The target, ADP-ribose pyrophosphatase from Thermoprotei, poses a problem of mixed chemistry. Its site combines strand backbone, nonpolar side chains and charges of both signs, and any polar group that a binder buries needs a partner to replace the water it loses. The binder here is a 70-residue minibinder. All structures are modelled, and every verdict on binding is a prediction computed from them, not a measurement.

Target sequence: MNVECRGRRVKFEARMETLPNGRQILVDRVVFPDSVAVLPLVEKDGEWHVVLVRQFRPSIGKWTLEAPAGTLKEGETPEAAAARELEEEAGLKAKALVRVGGGHVSPGYSTEYIHLFLAYSLEKGEMSPEEHEVIEGVVEMRLSEALESIESGVIEDLKTIALVMAAASRVHQLEAGGGV

Starting binder: MRDIEDELFRNFVRALSAEELARLPGSFDPKSETIFLRVGNIYGVLNKELLESDEERRLYEALKRRYEER

Modelled complex:
Amino acid sequence: MNVECRGRRVKFEARMETLPNGRQILVDRVVFPDSVAVLPLVEKDGEWHVVLVRQFRPSIGKWTLEAPAGTLKEGETPEAAAARELEEEAGLKAKALVRVGGGHVSPGYSTEYIHLFLAYSLEKGEMSPEEHEVIEGVVEMRLSEALESIESGVIEDLKTIALVMAAASRVHQLEAGGGV
Amino acid sequence: MRDIEDELFRNFVRALSAEELARLPGSFDPKSETIFLRVGNIYGVLNKELLESDEERRLYEALKRRYEER
């Protein structure tokens, strides 16, 4: 039996599918467009800082600290989406973006794939969050403080955790003389 | 060590001929008037509003023309 339901941003499907081992199961699927997340980095007084946004997430009823993020628009490349979301949500423009990976957000039930970027050489831009986004402000903290915030649970958004970890790894490589 | 990845990218681009620059993977986003040039996993971002030098402006216009012809 196939089932569909469509909300504002997502479609739920349940379809009978044949697995590689020949078994048939009912597969639940949340169909969601690909997305980007971009962590802005700035070096101040010999220390790297990250820039996060404080955003209300209605689905969990909580305020979160997150890297700027959003879905790709039709025909939009991941790097263009990263630059756009960075400006819209954090009011920043970057002269350099580094793709540090990507991944499936929850492959057990979701189609969403997220492209992960770091952003460097930051300049001021203009914030313009979408009507449905509730962003309270921009929070800058030391990279070491962001790592501590992950351990304490103050940062609990997984794409942001991945980006902070990627930033920490690259800073370590640069300090050790590793480079790009 | 500030902006080292951006500086490495700019130095690399300066070493290229106009023909080599035209062959870099990249795109132009007309809504933001921004060019994205890719070398490996690094993207140089040329936003029209942030161009600081005549060299950057010349590069921007040449690349924009190239990508608009595609």

Each candidate makes substitutions in the baseline, the best binder so far.

The first candidate changes glutamate 5 to methionine, serine 27 to glutamine and valine 45 to phenylalanine. Binder Glu5 touches target Tyr120 and Arg170, binder Ser27 grazes target Thr77 and Glu79, and binder Val45 pairs backbones with target Lys95 while lying against Lys95, Ala96 and Leu97. Where does this candidate land relative to the baseline?

Result: Far below it in predicted binding, with no reliable placement on the target. A ring may be too bulky at position 45, but the three effects cannot be separated.

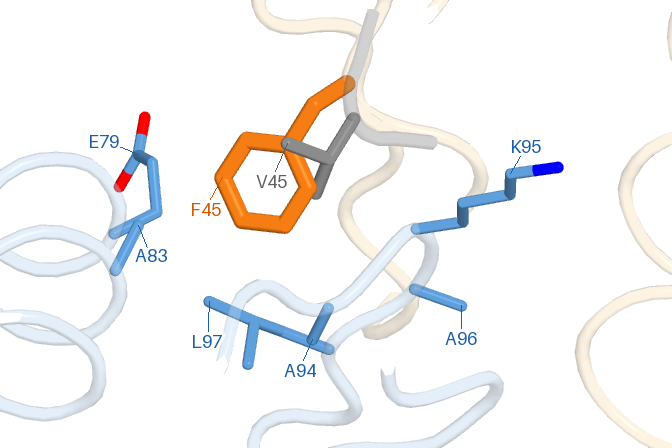
Valine 45 to phenylalanine, with the old side chain gray, the new one orange, and target residues including Lys95, Ala96 and Leu97 blue. The close-ups each come from a single predicted structure, whose polar contacts are dashed; the text follows the consensus of the predictions, so the two can differ.

Binder Asp6 hydrogen-bonds to target Ser121, while binder Arg66 has no lasting contact. Do aspartate 6 to valine and arginine 66 to alanine bring a gain in affinity?

Result: Yes, predicted affinity improves, and both enter the baseline. Binder Val6 rests against target Tyr120, and binder Met1 and Asp3 gain hydrogen bonds to target Trp48 and Tyr120, respectively, although a salt bridge to target Lys95 disappears. Valine is probably cheaper to bury here than a carboxylate.

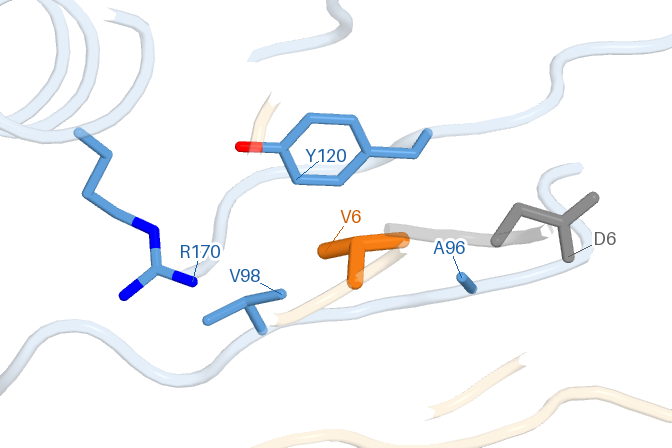
Aspartate 6 to valine near target Ala96, Val98 and Tyr120, with the old binder overlaid on the new pose.

Binder Arg2 only brushes the target, binder Asn41 hydrogen-bonds to the backbone of target Arg99, and binder Glu49 forms a salt bridge with target Lys93. With arginine 2 to serine, asparagine 41 to aspartate and glutamate 49 to alanine, does the binder hold on differently?

Result: Yes, its modelled hold weakens. The salt bridge goes, and binder Asp41 keeps only the backbone pairing, plausibly because its side chain cannot donate a hydrogen bond. Either loss could matter.

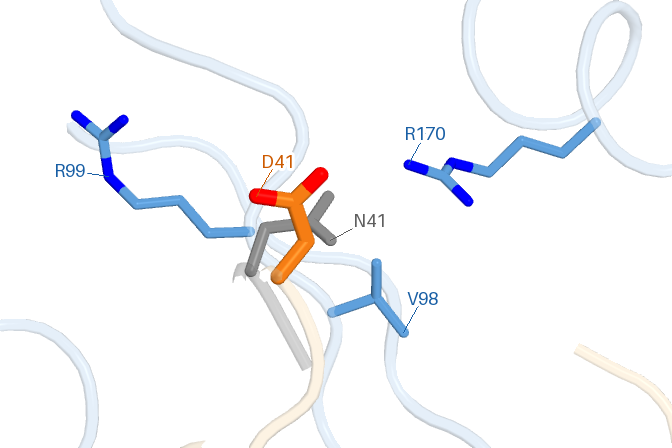
Asparagine 41 to aspartate beside target Val98 and Arg99.

Binder Arg2 skims target Glu43 and Trp48, among others, and binder Asn47 just reaches target Lys93. Is it true that arginine 2 to serine with asparagine 47 to aspartate leaves binding unaffected?

Result: Yes, predicted binding is essentially unaffected, and the baseline stays. Binder Asp47 gains a salt bridge with target Lys93, whose benefit may be offset by the cost of shedding water.

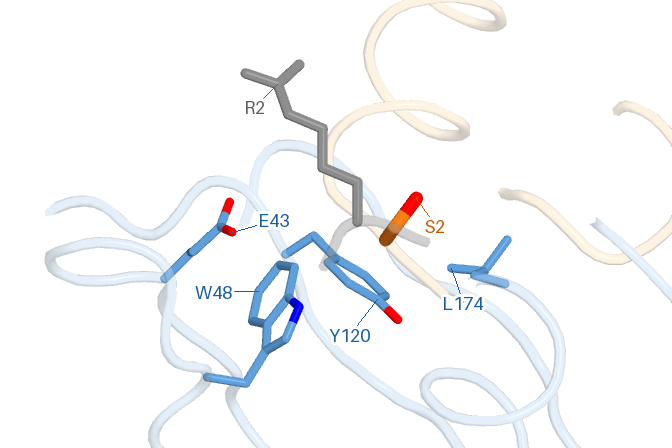
Arginine 2 to serine near target Glu43, Trp48 and Leu174.

Consider arginine 14 to alanine, glycine 44 to phenylalanine and leucine 50 to serine. Binder Arg14 has no stable target partner, binder Gly44 grazes target Lys95, and binder Leu50 leans on target Lys93 and Glu123. Where does this candidate land?

Result: Above the baseline in predicted binding, so all three are kept. Binder Ser50 hydrogen-bonds to target Glu123, binder Arg2 forms a salt bridge with target Glu43, and binder Asp3 moves its hydrogen bond to target Ser121. Binder Phe44 hardly meets the target, but may steady its strand better than flexible glycine.

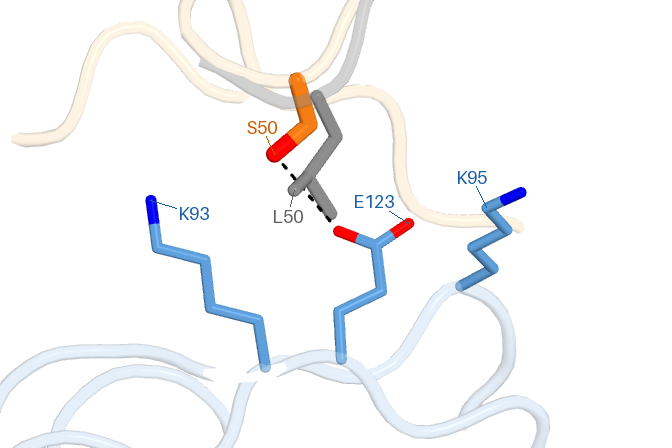
Leucine 50 to serine beside target Lys93 and Glu123.

Binder Arg2 and Asp3 now engage target Glu43 and Ser121. Do arginine 2 to phenylalanine and aspartate 3 to isoleucine raise affinity?

Result: No, predicted affinity falls sharply. Binder Phe2 settles against target Ala96 and Tyr120, but both polar links vanish and binder Met1 leaves target Tyr120. The new nonpolar contact apparently cannot replace that arrangement.

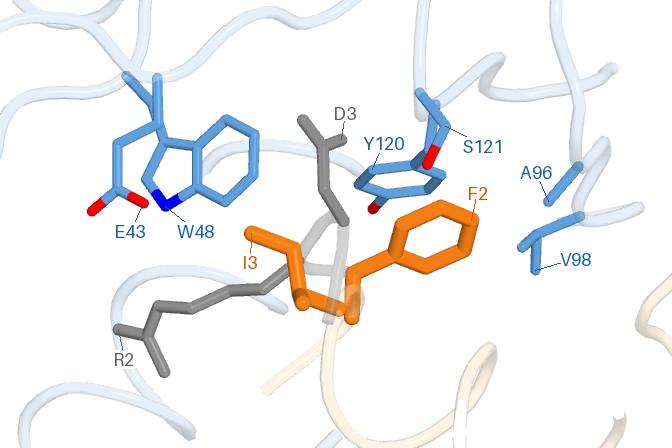
Arginine 2 to phenylalanine and aspartate 3 to isoleucine near target Glu43, Tyr120 and Ser121.

Binder Tyr43 lies against target Glu79 and Phe117 and pairs backbones with target Leu97, while binder Arg2 and Ser50 engage target Glu43 and Glu123. Do arginine 2 to alanine, tyrosine 43 to methionine and serine 50 to tyrosine alter the binder's hold?

Result: Yes, it is predicted to hold far less well. Binder Met43 keeps the pairing but misses target Phe117. The links to target Glu43 and Glu123 go, and binder Asn41 releases target Arg99. The ring at 43 may help seat the strand, though it is not tested alone.

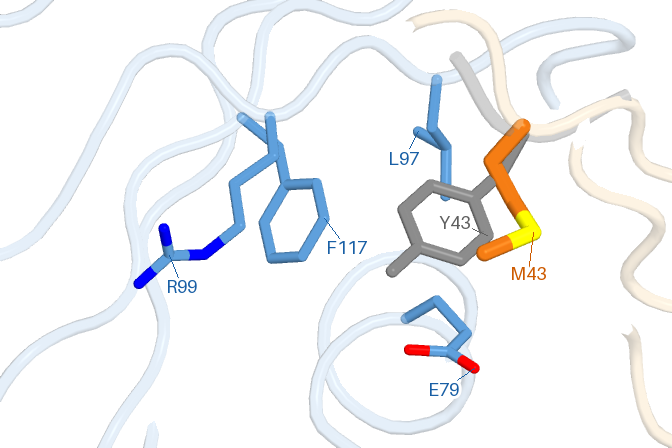
Tyrosine 43 to methionine among target Glu79, Leu97 and Phe117.

Take glutamate 7 to arginine, alanine 18 to aspartate, isoleucine 42 to valine and asparagine 47 to aspartate. The first two positions lack lasting contacts, binder Ile42 touches target Val98, and binder Asn47 hydrogen-bonds to target Lys93. Is binding unaffected?

Result: Yes, computed binding is about the same. Binder Val42 still reaches target Val98. Binder Asp47 gains a salt bridge to target Lys93 as binder Glu49 loses its own, perhaps an even trade.

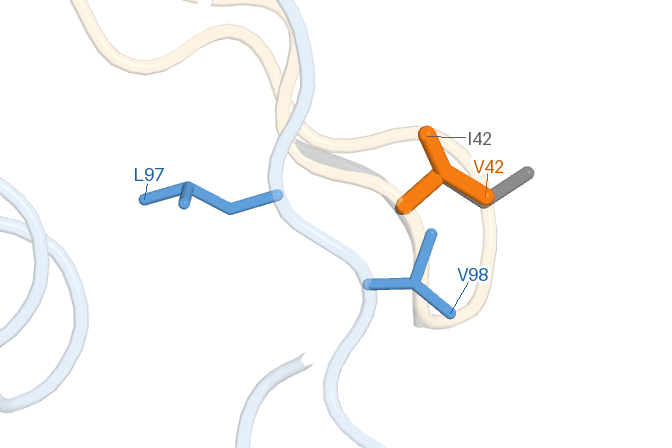
Isoleucine 42 to valine beside target Leu97 and Val98.

Binder Ser27 hydrogen-bonds to target Glu79, and binder Phe36 covers target Glu79, Ala80 and Ala83. Binder Ile42 and Val45 line the target strand from Lys95 to Val98. Where do serine 27 to histidine, phenylalanine 36 to tyrosine, isoleucine 42 to valine and valine 45 to glutamate leave the design?

Result: Far below the baseline in predicted binding, without a trustworthy bound structure. Burying a charge at 45 is a plausible cause. Both candidates that replace this valine lose a dependable pose, though each carries other substitutions.

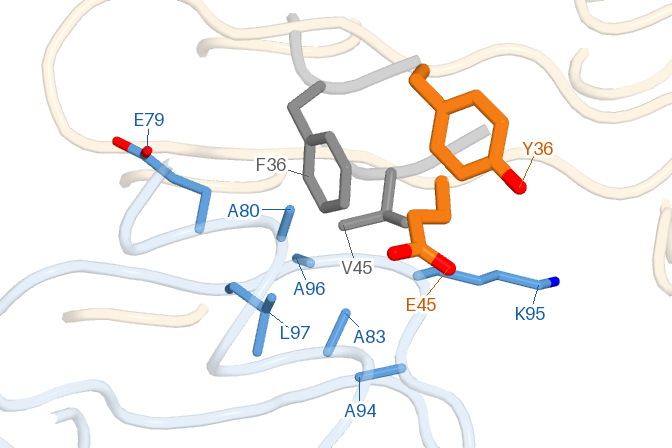
Valine 45 to glutamate and phenylalanine 36 to tyrosine near target Glu79, Ala83, Lys95 and Leu97.

Binder Arg2 pairs with target Glu43, binder Phe28 has no regular contact, and binder Ile42 meets target Val98. Do arginine 2 to serine, phenylalanine 28 to tyrosine and isoleucine 42 to valine improve affinity?

Result: No, expected affinity is about unchanged. Binder Val42 preserves its contact, while binder Ser2 merely brushes target Ser121, suggesting that the salt bridge is dispensable.

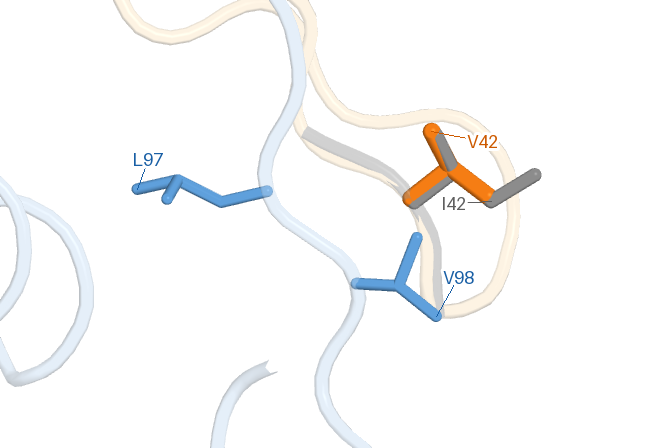
Isoleucine 42 to valine with target Leu97 and Val98.

Binder Glu7 and Ala15 sit in the first helix, neither consistently touching the target. With glutamate 7 to arginine and alanine 15 to serine, does the binder hold on differently?

Result: Not really, the predicted hold is as before. Neither new residue engages the target, and a salt bridge between binder Glu52 and target Lys95 brings no evident benefit.

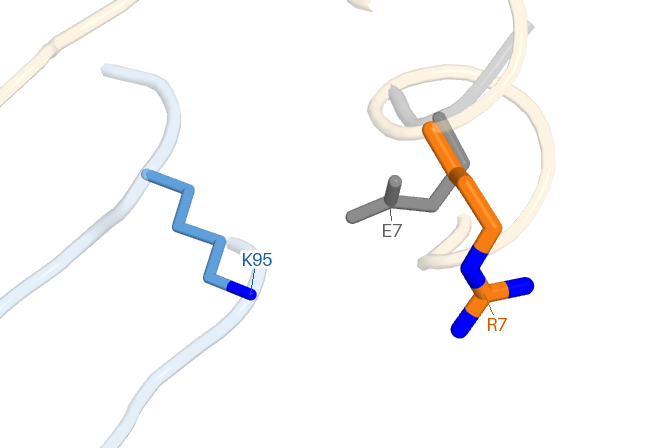
Glutamate 7 to arginine near target Lys95.

Binder Ser50 hydrogen-bonds from its loop to target Glu123, while binder Glu7 still lacks a target partner. Is it true that glutamate 7 to arginine with serine 50 to leucine leaves binding unaffected?

Result: Yes, essentially so in the model. Binder Leu50 again rests on target Lys93 and Glu123. Packing and hydrogen bonding seem interchangeable here, which suggests that serine did not drive the earlier gain.

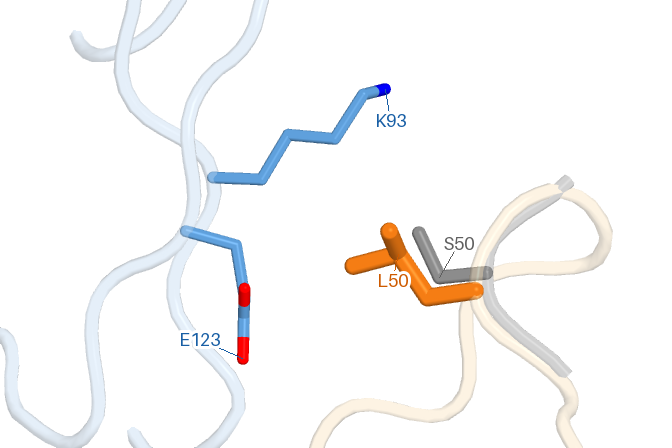
Serine 50 to leucine beside target Lys93 and Glu123.

In this baseline, binder Val6 lies against target Lys95, and binder Glu7 makes no firm contact. Where does a candidate with valine 6 to alanine and glutamate 7 to aspartate land?

Result: Below the baseline in predicted binding. Binder Ala6 loses contact, and binder Arg2 and Asp3 release target Glu43 and Ser121. Alanine is probably too small to seat this end of the helix.

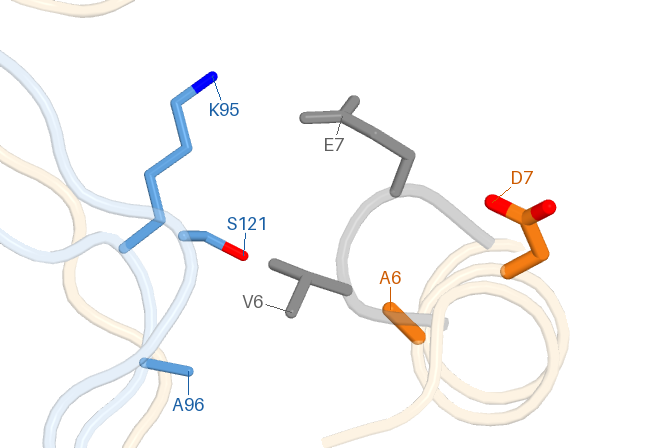
Valine 6 to alanine and glutamate 7 to aspartate near target Lys95, Ala96 and Ser121.

Binder Arg2 and Asn47 make polar links to target Glu43 and Lys93, while binder Tyr67 has no settled contact. Do arginine 2 to serine, asparagine 47 to glutamate and tyrosine 67 to valine increase affinity?

Result: No, they reduce predicted affinity. Binder Glu47 forms a salt bridge with target Lys93 but approaches target Glu87, and binder Ser50 loses its hydrogen bond. Glutamate may reach into repulsion that the shorter aspartate avoids, although position 67 could also affect the fold.

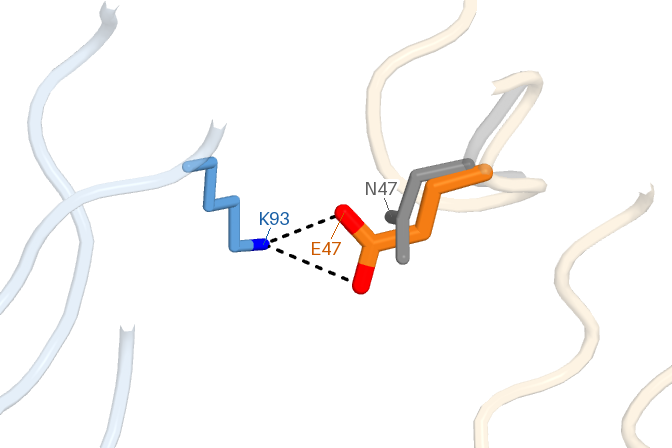
Asparagine 47 to glutamate beside target Lys93.

Binder Val6 presses against target Lys95, which binder Phe44 only grazes. Do valine 6 to aspartate and phenylalanine 44 to glycine change the binder's hold?

Result: Yes, the modelled hold becomes far weaker. Binder Asp6 hydrogen-bonds to target Ser121, but binder Asp3 loses that bond and binder Arg2 its salt bridge. A partly buried charge and a looser strand could both contribute.

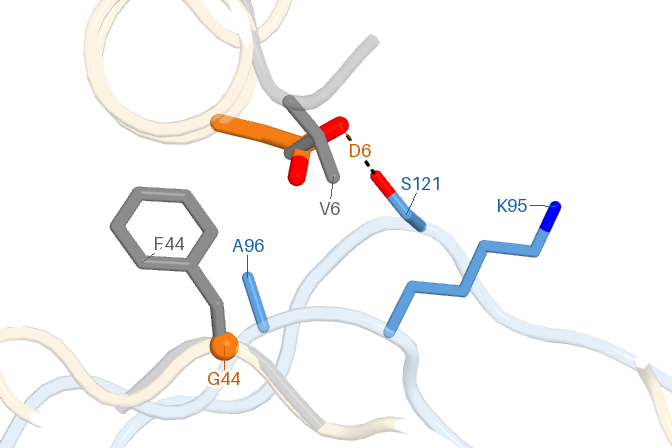
Valine 6 to aspartate and phenylalanine 44 to glycine near target Lys95, Ala96 and Ser121.

Binder Asn41 hydrogen-bonds to target Arg99, and binder Tyr43 contacts target Glu79, Leu97 and Phe117. Would asparagine 41 to glycine with tyrosine 43 to serine leave binding unaffected?

Result: No, predicted binding drops steeply. Binder Gly41 loses the hydrogen bonds, and binder Ser43 retains only its backbone pairing with target Leu97. Strand pairing seems to need support from side chains.

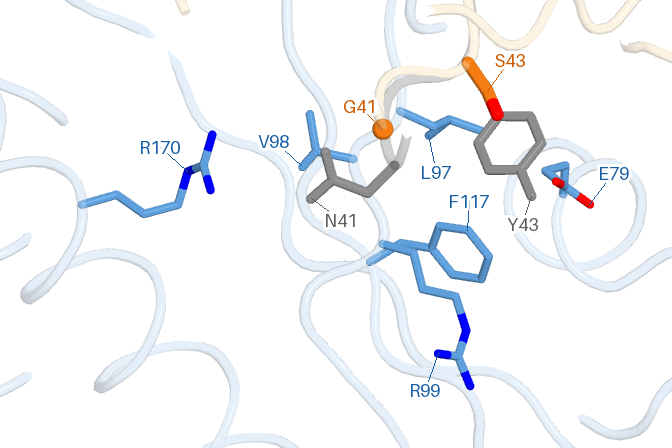
Tyrosine 43 to serine and asparagine 41 to glycine near target Glu79, Leu97, Arg99 and Phe117.

Consider valine 13 to leucine, leucine 37 to isoleucine, isoleucine 42 to valine and alanine 62 to valine. Of these binder residues, only Ile42 has a persistent contact, with target Val98. Where does this candidate land?

Result: Above the baseline in predicted binding, and all four are kept. Binder Val42 still touches target Val98, and binder Val6 adds target Ala96 and Ser121, while binder Asn41 and Val45 lose some packing. These contacts do not clearly explain the gain, which may come from better packing within the binder.

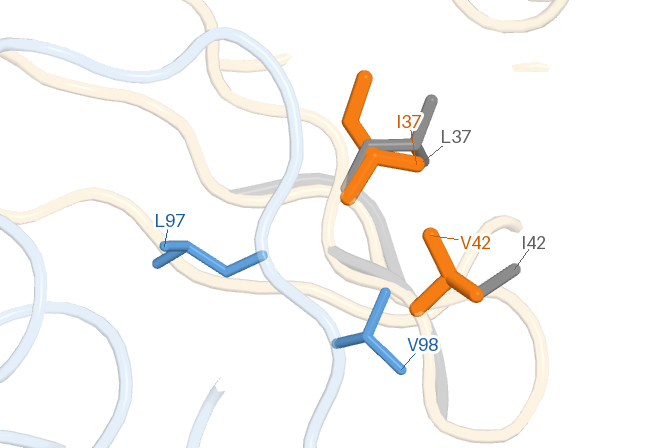
Isoleucine 42 to valine and leucine 37 to isoleucine, with target Leu97 and Val98.

This candidate is the best overall, with far better predicted binding than the start. Its new residues are Val6, Leu13, Ala14, Ile37, Val42, Phe44, Ser50, Val62 and Ala66.

Final binder: MRDIEVELFRNFLAALSAEELARLPGSFDPKSETIFIRVGNVYFVLNKESLESDEERRLYEVLKRAYEER

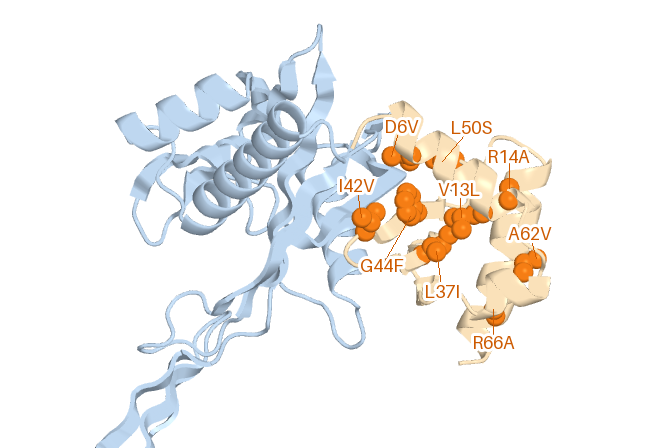
The final complex, with the target pale blue, the binder pale orange and side chains that differ from the start as orange spheres.

The predictions favor a binder that pairs backbones with target Lys95, Leu97 and Arg99 and supports that pairing with suitable side chains. On the binder, that appears to mean a compact nonpolar residue at 45, an aromatic ring at 43 reaching target Phe117, and a hydrogen-bond donor at 41. Valine or isoleucine serves at 42, and Phe36 covers the neighbouring target helix.

They also favor valine at binder position 6, with Asp3 nearby as a partner for target Ser121, and possibly a strand-forming residue at 44. Positions 2, 7 and 50 tolerate some change, and extra salt bridges offer little by themselves. The choices to avoid, all inferred from combined substitutions, are bulk or charge at 45, loss of the ring at 43, aspartate or glycine at 41, aspartate or alanine at 6, glutamate at 47, and nonpolar residues at both 2 and 3.